# Lab notebook: an antibody Fv against a putative copper-binding protein

## The starting design and how it sits

The target is a putative copper-binding protein from Streptomyces, and the chain shown may be one domain of it.

Target sequence: MIEGFRFVPQSVTVSVGDSVRWINNDNADHTTTSDGPSWDSGVLTPGRSFTRVFATRGTFTYHCAIHPSMTGTITVQ

The binder is an antibody Fv, a heavy-chain variable domain paired with a light-chain one.

Starting design: VH: QVQLQQPGAELVKPGASVRLSCKASGYTFTDYLIYWVRQRPGQGLQSIGGINTDDDEKNFNERFKTKATLTVDKSSSIAYLQLNSLTSEDSAVYYCTRMGSIELGSYRIYWGQGTLVTVSA VL: DIQMTQTTSSLSASLGDRVTISCRASQDISNSLNWYQQKPDGTVKLLIYYASRLESGVSSRFSGSGSGTDYSLTIKNLEQEDIATYFCQQKSNVPLTFGGGTKLEIK

In silico complex, binder last:
Amino acid sequence: MIEGFRFVPQSVTVSVGDSVRWINNDNADHTTTSDGPSWDSGVLTPGRSFTRVFATRGTFTYHCAIHPSMTGTITVQ
Amino acid sequence: QVQLQQPGAELVKPGASVRLSCKASGYTFTDYLIYWVRQRPGQGLQSIGGINTDDDEKNFNERFKTKATLTVDKSSSIAYLQLNSLTSEDSAVYYCTRMGSIELGSYRIYWGQGTLVTVSA
Amino acid sequence: DIQMTQTTSSLSASLGDRVTISCRASQDISNSLNWYQQKPDGTVKLLIYYASRLESGVSSRFSGSGSGTDYSLTIKNLEQEDIATYFCQQKSNVPLTFGGGTKLEIK
């Protein structure tokens, strides 16, 4: 969830093969953008969502490209 | 409502191939991984492999790497399992299952009802 | 591949009992373990995910525990509808493998 200019929860742990959905609950535009080359939602206007399958183990950090201080982590274990 | 529809049964001859379908409905097909599982009569569940429905990336149990092929048709929301060079040991129920996502109070894994494949001369 | 072992292939218990079904992984799976119920008609339902989290709509008589390589499913106040085969599945690394199953019967 994206809320209050934060990813909530900031750190998420999932199993291999799980999907993660980000929903923009703010009145501002946001993105979910991998710090690596893995994914970029593009601009999520208020109420929009982005979903991605995490098919491999690892720790994946990400940020909002519009608000770079918004950071988060997906741990697949 | 999420559904994974599979045909009830397939009868095939030894040495032939079969392509099993798993029609998904009630959700965005490319958002979730489809996984395939075999269960021989009186036996446990055996993992076959899975396919990322968005980018077609696949993983296989080593036992099935040459036996099985996984594909999807995104426009129809259908996942396919093709089984090659069938023998009587391949007679089993074949399930498709949609993997889940973390959401409040629900993990949301769905299973098809399974397709009974019978390999008989 | 990660091998999942359920050493007990069948259990017999009485209504109202508490039963525990064990599952062991060949390596640490960091709580990435699901429990499924397969009814006699073949239908499969998720009970527990991430080792201990109860799926929505599943009775609180079911609970999961464990860590590392050793996990268990506990069913308390056993009911007739609990007649089924119970499978663990690891989701720590591909391929996503299952235990051999534990068949529960009510005597």

Residues are numbered sequentially along each chain, so the numbers do not follow an antibody numbering scheme. Every structure here, and every gain, loss or tie, is a computed estimate; nothing has been measured.

The heavy chain covers one side of the site. Asp31, Tyr32 and Leu33 in CDR-H1 lie near the target's Ser19, Thr51 and Val53, and Asn52 in CDR-H2 also rests on target Val53. In CDR-H3, Gly100 pairs backbone to backbone with target Ser19, while Tyr107 hydrogen-bonds to target Asp18.

The light chain takes the other side. Its Lys91 forms a salt bridge with target Asp18 and a backbone pairing with target Val16. Ser92 bonds to target Arg57 and Gln77, and Leu96 rests on target Val16. Ser30, Ser32 and Tyr50 gather around target Gln77, with Ser32 also reaching Ser15 and Tyr50 touching Thr13.

Each round edits the best design so far, called the parent sequence.

## Heavy-chain CDR-H3 and light-chain CDR-L3

Round 1 makes the heavy-chain edit p.Gly100Arg, in CDR-H3. The result is a much poorer predicted binder, and the parent sequence stays. Gly100 has no side chain and meets target Ser19 through its backbone. With arginine there, the model no longer settles on a placement for the residue. A likely reason is bulk: a long side chain has to fit where there was none.

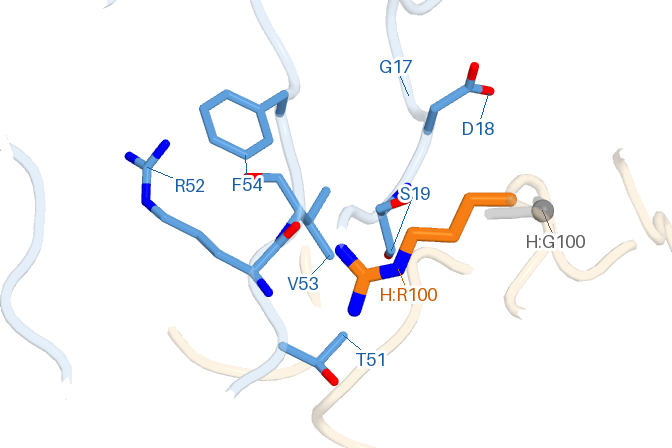
Heavy-chain p.Gly100Arg laid onto the earlier design's pose, old side chain gray, new one orange, and target residues including Ser19, Thr51 and Val53 blue. Each close-up shows one of several predicted models, with close polar atoms joined by dashes; the text goes by what most predictions agree on, which may be fewer bonds.

Round 2 turns to the light chain with p.Leu96Val, in CDR-L3. This variant is a poorer predicted binder, so the parent sequence is kept. Leu96 rests on target Val16, a greasy contact between two aliphatic side chains. Valine is just as greasy but shorter, and may fill the space less well; its position in the model is uncertain.

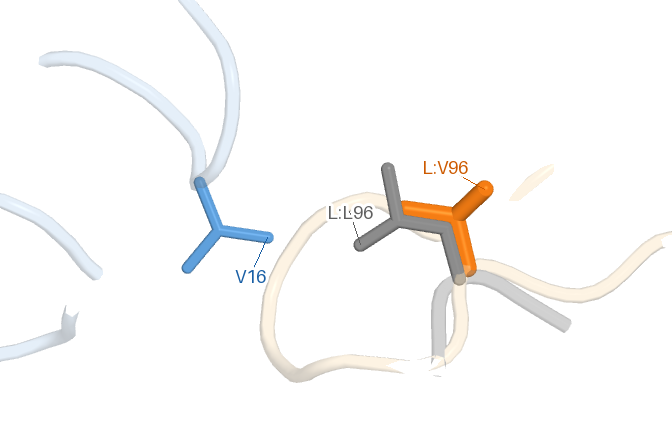
Light-chain p.Leu96Val beside target Val16.

Round 3 pairs two heavy-chain edits in CDR-H3, p.Gly100Asn and p.Ser101His. Together they give a much poorer predicted binder, and the parent sequence carries on unchanged. Both parent residues meet target Ser19, Gly100 by backbone pairing and Ser101 by packing. Neither replacement is placed reliably. Both are larger, which may crowd the loop, but the round cannot divide the blame between them.

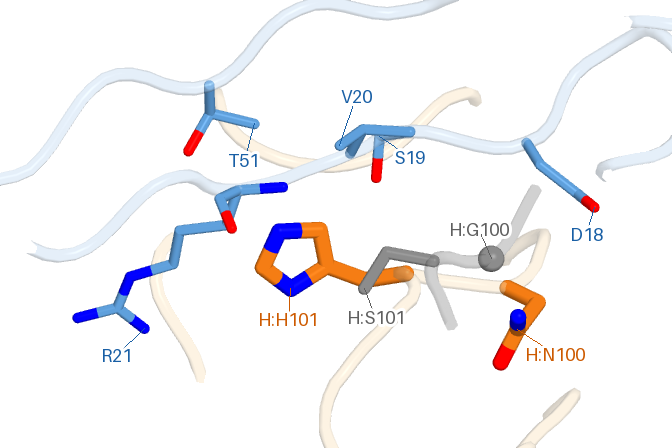
Heavy-chain p.Gly100Asn and p.Ser101His near target Asp18, Ser19 and Arg21.

Round 4 combines light-chain p.Ser30Gly, in CDR-L1, with p.Ser92Pro, in CDR-L3. The pair is a much poorer predicted binder and is not carried forward. Ser30 packs against target Gln77. Ser92 does more, bonding to target Arg57 through both backbone and side chain, and to the Gln77 backbone through its side chain. Proline has no backbone N–H and no polar side chain, so it probably cannot replace all of that. The glycine's share of the loss remains unknown.

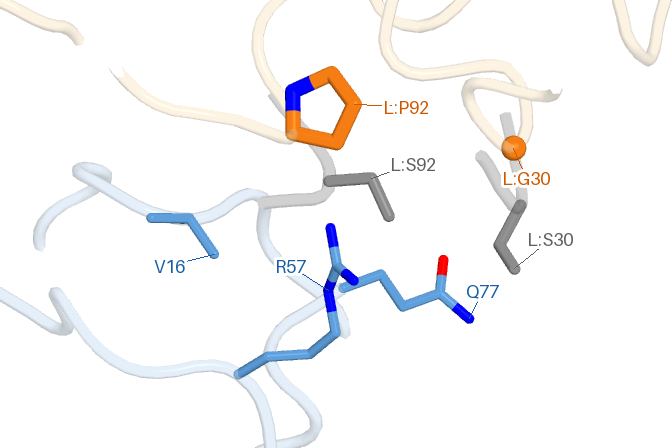
Light-chain p.Ser30Gly and p.Ser92Pro near target Val16, Arg57 and Gln77.

Round 5 returns to heavy-chain CDR-H3 with p.Gly100Leu and p.Tyr107Leu. This double variant is a much poorer predicted binder, and the parent sequence holds. Tyr107 both packs on target Asp18 and hydrogen-bonds to it. A leucine side chain cannot hydrogen-bond, so it offers an acidic residue little. Leucine at 100 again adds bulk in place of glycine, and the two effects are not separated.

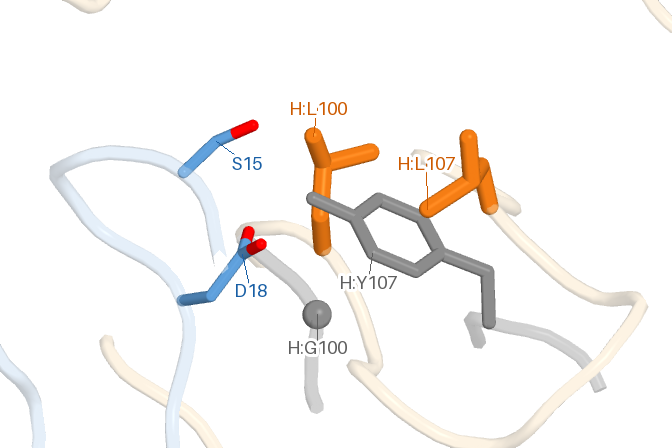
Heavy-chain p.Gly100Leu and p.Tyr107Leu near target Ser15 and Asp18.

Round 6 tries light-chain p.Ser92Arg alone, in CDR-L3. It is an equally good predicted binder, no more, so the parent sequence stays. The new side chain keeps a bond to the backbone of target Gln77 and packs over Gln77 and Arg57. It also brings a positive charge close to Arg57, which is positive too. That repulsion may cancel what the added packing gains.

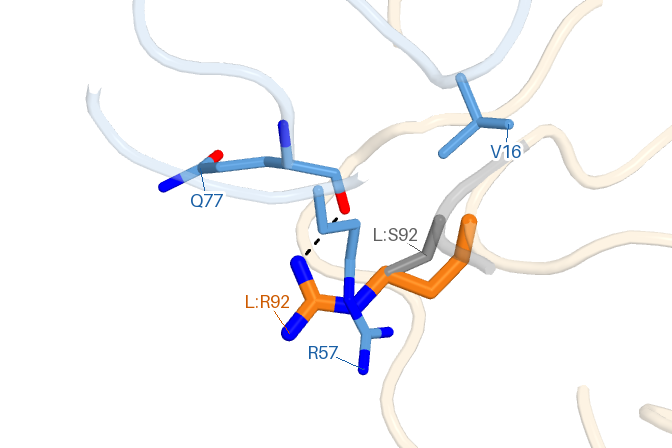
Light-chain p.Ser92Arg near target Val16, Arg57 and Gln77.

Round 7 joins light-chain p.Lys91Arg and p.Leu96Phe, both in CDR-L3. The outcome is a poorer predicted binder, and neither edit is kept. Lys91 is busy in the parent: it touches target Ser15, pairs by backbone with Val16 and forms a salt bridge with Asp18. Arginine keeps the positive charge, so charge alone does not account for the drop. Neither new residue has a dependable position, and the contacts leave the cause open.

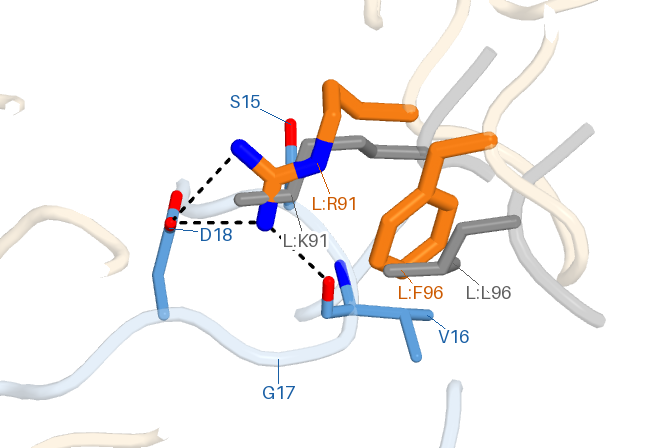
Light-chain p.Lys91Arg and p.Leu96Phe near target Ser15, Val16 and Asp18.

## Heavy-chain CDR-H1 and the rest of CDR-H3

Round 8 makes heavy-chain p.Asp31Gly, in CDR-H1. It is a better predicted binder and becomes the parent sequence. The hydrogen bond to target Ser19 comes from the backbone of residue 31, so it survives the loss of the side chain. What goes is Asp31's packing on target Thr51, which Tyr32 now touches instead. Heavy-chain Ile102 gains a backbone pairing with target Arg21, while light-chain Leu96 loses its touch on Val16. Perhaps the smaller residue lets the neighboring side chains settle closer.

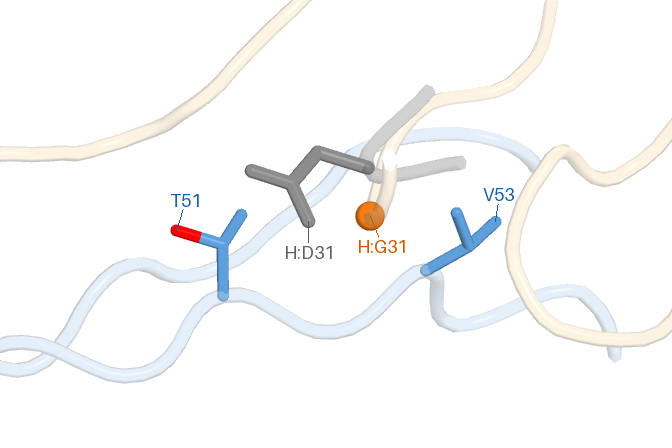
Heavy-chain p.Asp31Gly near target Thr51 and Val53.

Round 9 makes heavy-chain p.Glu103Asn, in CDR-H3. The change yields a much poorer predicted binder, and the parent sequence remains. Glu103 packs on target Arg21 and forms a salt bridge with it. Asparagine is polar but uncharged, so it cannot rebuild that bridge, the likeliest reason for the fall. The model does not place it with any assurance.

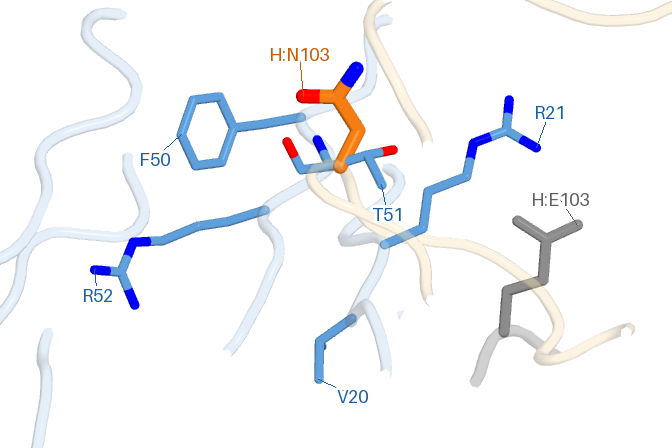
Heavy-chain p.Glu103Asn laid onto the earlier design's pose, near target Val20, Arg21 and Arg52.

Round 10 edits the same loop twice, with heavy-chain p.Ile102Asn and p.Leu104Phe. Together they make a poorer predicted binder, and the parent sequence is retained. Residue 102 keeps its backbone pairing with target Ser19 but loses the one with Arg21. Residue 104 shifts from target Ile23 to Met1. Unedited Glu103, between them, also loses its packing and salt bridge with Arg21. That lost charge pairing may explain much of the drop, though not which edit causes it.

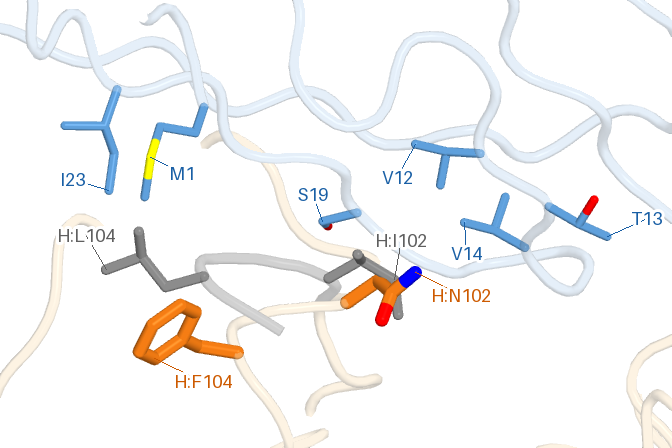
Heavy-chain p.Ile102Asn and p.Leu104Phe near target Met1, Ser19 and Ile23.

## Light-chain CDR-L3 and heavy-chain CDR-H2

Round 11 makes light-chain p.Val94Trp, in CDR-L3. It is a better predicted binder and becomes the parent sequence. Val94 only grazes target Val16. Tryptophan spreads over Val16, Gly17 and Ala55, and its side chain also hydrogen-bonds to the backbone of Ala55. A large aromatic surface with one polar group probably suits this small, mostly nonpolar patch. Heavy-chain Ser101 loses its packing on target Ser19, evidently at no great cost.

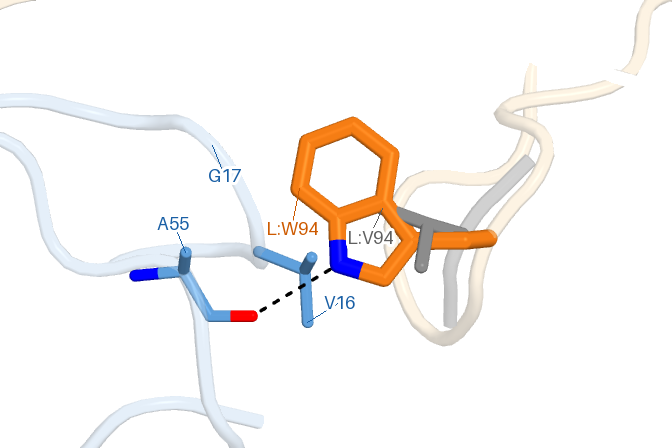
Light-chain p.Val94Trp near target Val16, Gly17 and Ala55.

Round 12 makes heavy-chain p.Asn52Gly, in CDR-H2. The variant is an equivalent predicted binder, and the parent sequence stays. Asn52 packs on target Val53; glycine, with no side chain, makes no lasting contact. Since losing that touch changes little, a polar side chain resting on a greasy valine was probably contributing little.

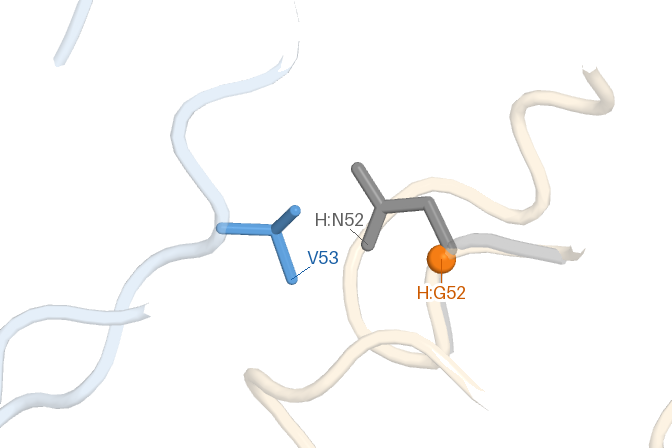
Heavy-chain p.Asn52Gly near target Val53.

## Heavy-chain CDR-H1 and CDR-H2, with light-chain position 92

Round 13 makes heavy-chain p.Gly31Asp, restoring the starting residue in CDR-H1. This is a comparable predicted binder, so glycine stays in the parent sequence. The backbone bond to target Ser19 is present either way. Aspartate regains packing on Thr51 while Tyr32 loses its own, and light-chain Leu96 touches Val16 again. Gains and losses seem to offset. Glycine's earlier advantage does not show clearly now that Trp94 is in place.

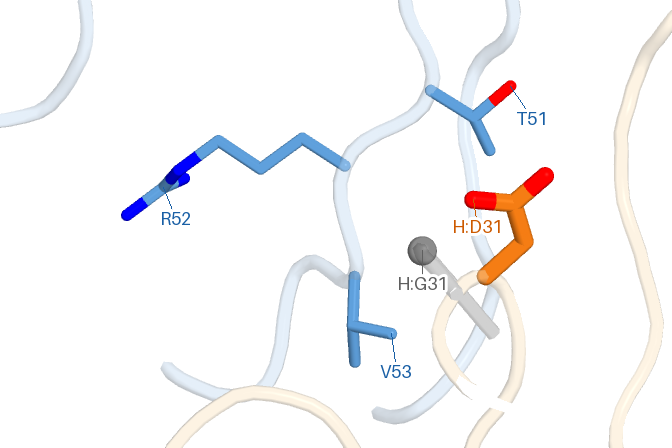
Heavy-chain p.Gly31Asp near target Thr51, Arg52 and Val53.

Round 14 couples heavy-chain p.Leu33Val, in CDR-H1, with light-chain p.Ser92Trp, in CDR-L3. The pair is a similar predicted binder, and the parent sequence is unchanged. Val33 touches target Val53 as well as Gly17. Trp92 packs on Arg57 and Gln77 and keeps its backbone bond to Arg57, but gives up the side-chain bond to the Gln77 backbone. Light-chain Ser30 and Ser32 also lose contacts. Added packing may simply be paying for lost hydrogen bonds.

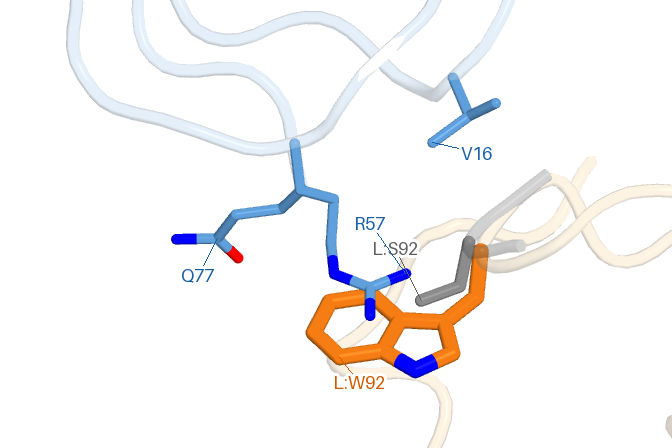
Light-chain p.Ser92Trp near target Val16, Arg57 and Gln77.

Round 15 makes two heavy-chain edits in CDR-H2, p.Asn52Asp and p.Asp54Asn. Together they give a better predicted binder, which becomes the parent sequence. Asp52 still packs on target Val53. Asn54, where aspartate had made only passing contact, now hydrogen-bonds through its side chain to the backbone of Thr51, and Leu33 regains Val53. The new hydrogen bond is a plausible source of the gain, but the edits are never tested apart.

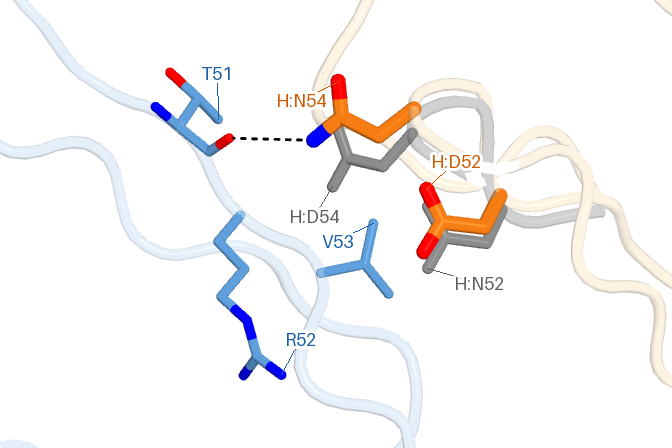
Heavy-chain p.Asn52Asp and p.Asp54Asn near target Thr51, Arg52 and Val53.

## Light-chain CDR-L1, CDR-L2 and CDR-L3

Round 16 makes light-chain p.Ile29Leu, in CDR-L1. It is a matching predicted binder, and the parent sequence stays. Both side chains are greasy, alike in size, and only skim target Gln77. So mild a swap at the rim would be expected to matter little.

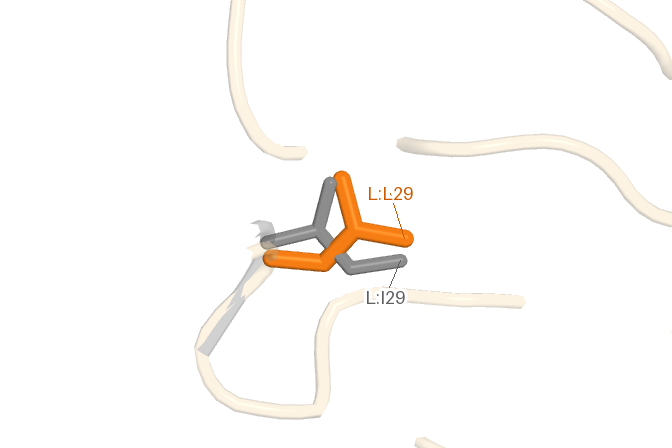
Light-chain p.Ile29Leu, with no target residue close enough to be drawn.

Round 17 combines light-chain p.Glu55Tyr, in CDR-L2, with p.Ser92His, in CDR-L3. The pair is a better predicted binder and becomes the parent sequence. Residue 55 has no lasting contact before or after, so its role is unexplained. His92 keeps the backbone bond to target Arg57 and the side-chain bond to the Gln77 backbone, and adds packing on Arg57. A ring that is also polar may serve both neighbors, though the pairing leaves the credit open.

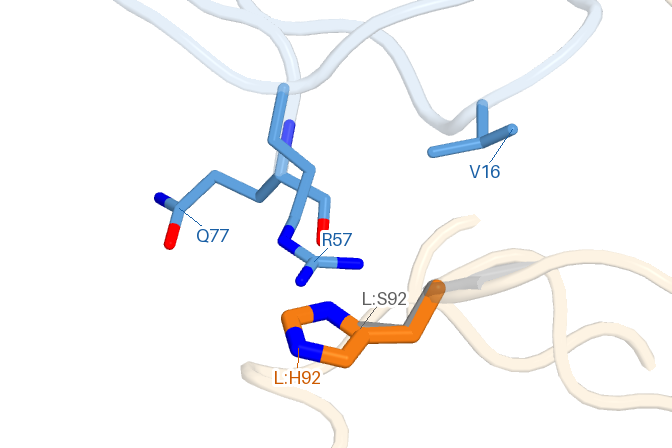
Light-chain p.Ser92His near target Val16, Arg57 and Gln77.

## The final design

The last parent sequence is the best overall, and a much better predicted binder than the starting design. It carries heavy-chain p.Asp31Gly, p.Asn52Asp and p.Asp54Asn, and light-chain p.Glu55Tyr, p.Ser92His and p.Val94Trp.

Final design: VH: QVQLQQPGAELVKPGASVRLSCKASGYTFTGYLIYWVRQRPGQGLQSIGGIDTNDDEKNFNERFKTKATLTVDKSSSIAYLQLNSLTSEDSAVYYCTRMGSIELGSYRIYWGQGTLVTVSA VL: DIQMTQTTSSLSASLGDRVTISCRASQDISNSLNWYQQKPDGTVKLLIYYASRLYSGVSSRFSGSGSGTDYSLTIKNLEQEDIATYFCQQKHNWPLTFGGGTKLEIK

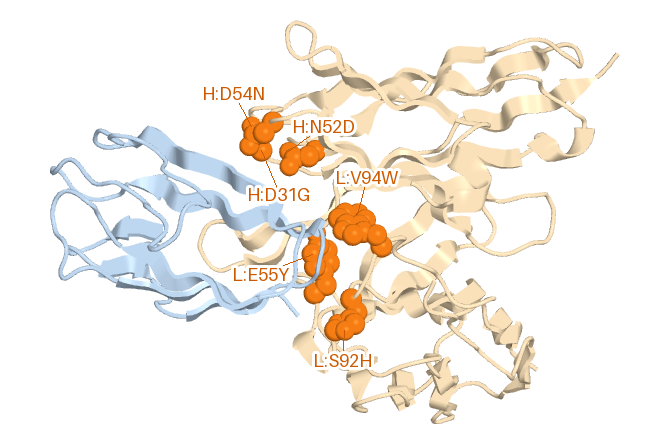
The whole final complex, target pale blue and binder pale orange, with the side chains that differ from the start as orange spheres.

## What this target wants from a binder

The predictions favor a compact heavy-chain CDR-H3. Position 100 wants glycine facing target Ser19; every larger residue tried there fares much worse, though only arginine was tested alone. Position 103 wants an acid for target Arg21. Tyr107 is worth keeping for Asp18, with less certainty, because its replacement came with another edit.

On the light chain, position 94 favors a broad aromatic against Val16, Gly17 and Ala55. Position 96 is best left as leucine, and Lys91 is best left alone, although its one replacement was paired. Position 92 tolerates several side chains; histidine appears in the best design, while proline looks risky. A positive charge there faces Arg57 and brings no gain.

In CDR-H1, position 31 works mainly through its backbone, so glycine suffices. In CDR-H2, asparagine at 54 can reach the Thr51 backbone, while position 52 seems forgiving. Above all, the predictions favor adding surface where contact is thin, and avoiding bulk or lost charge where CDR-H3 already fits closely.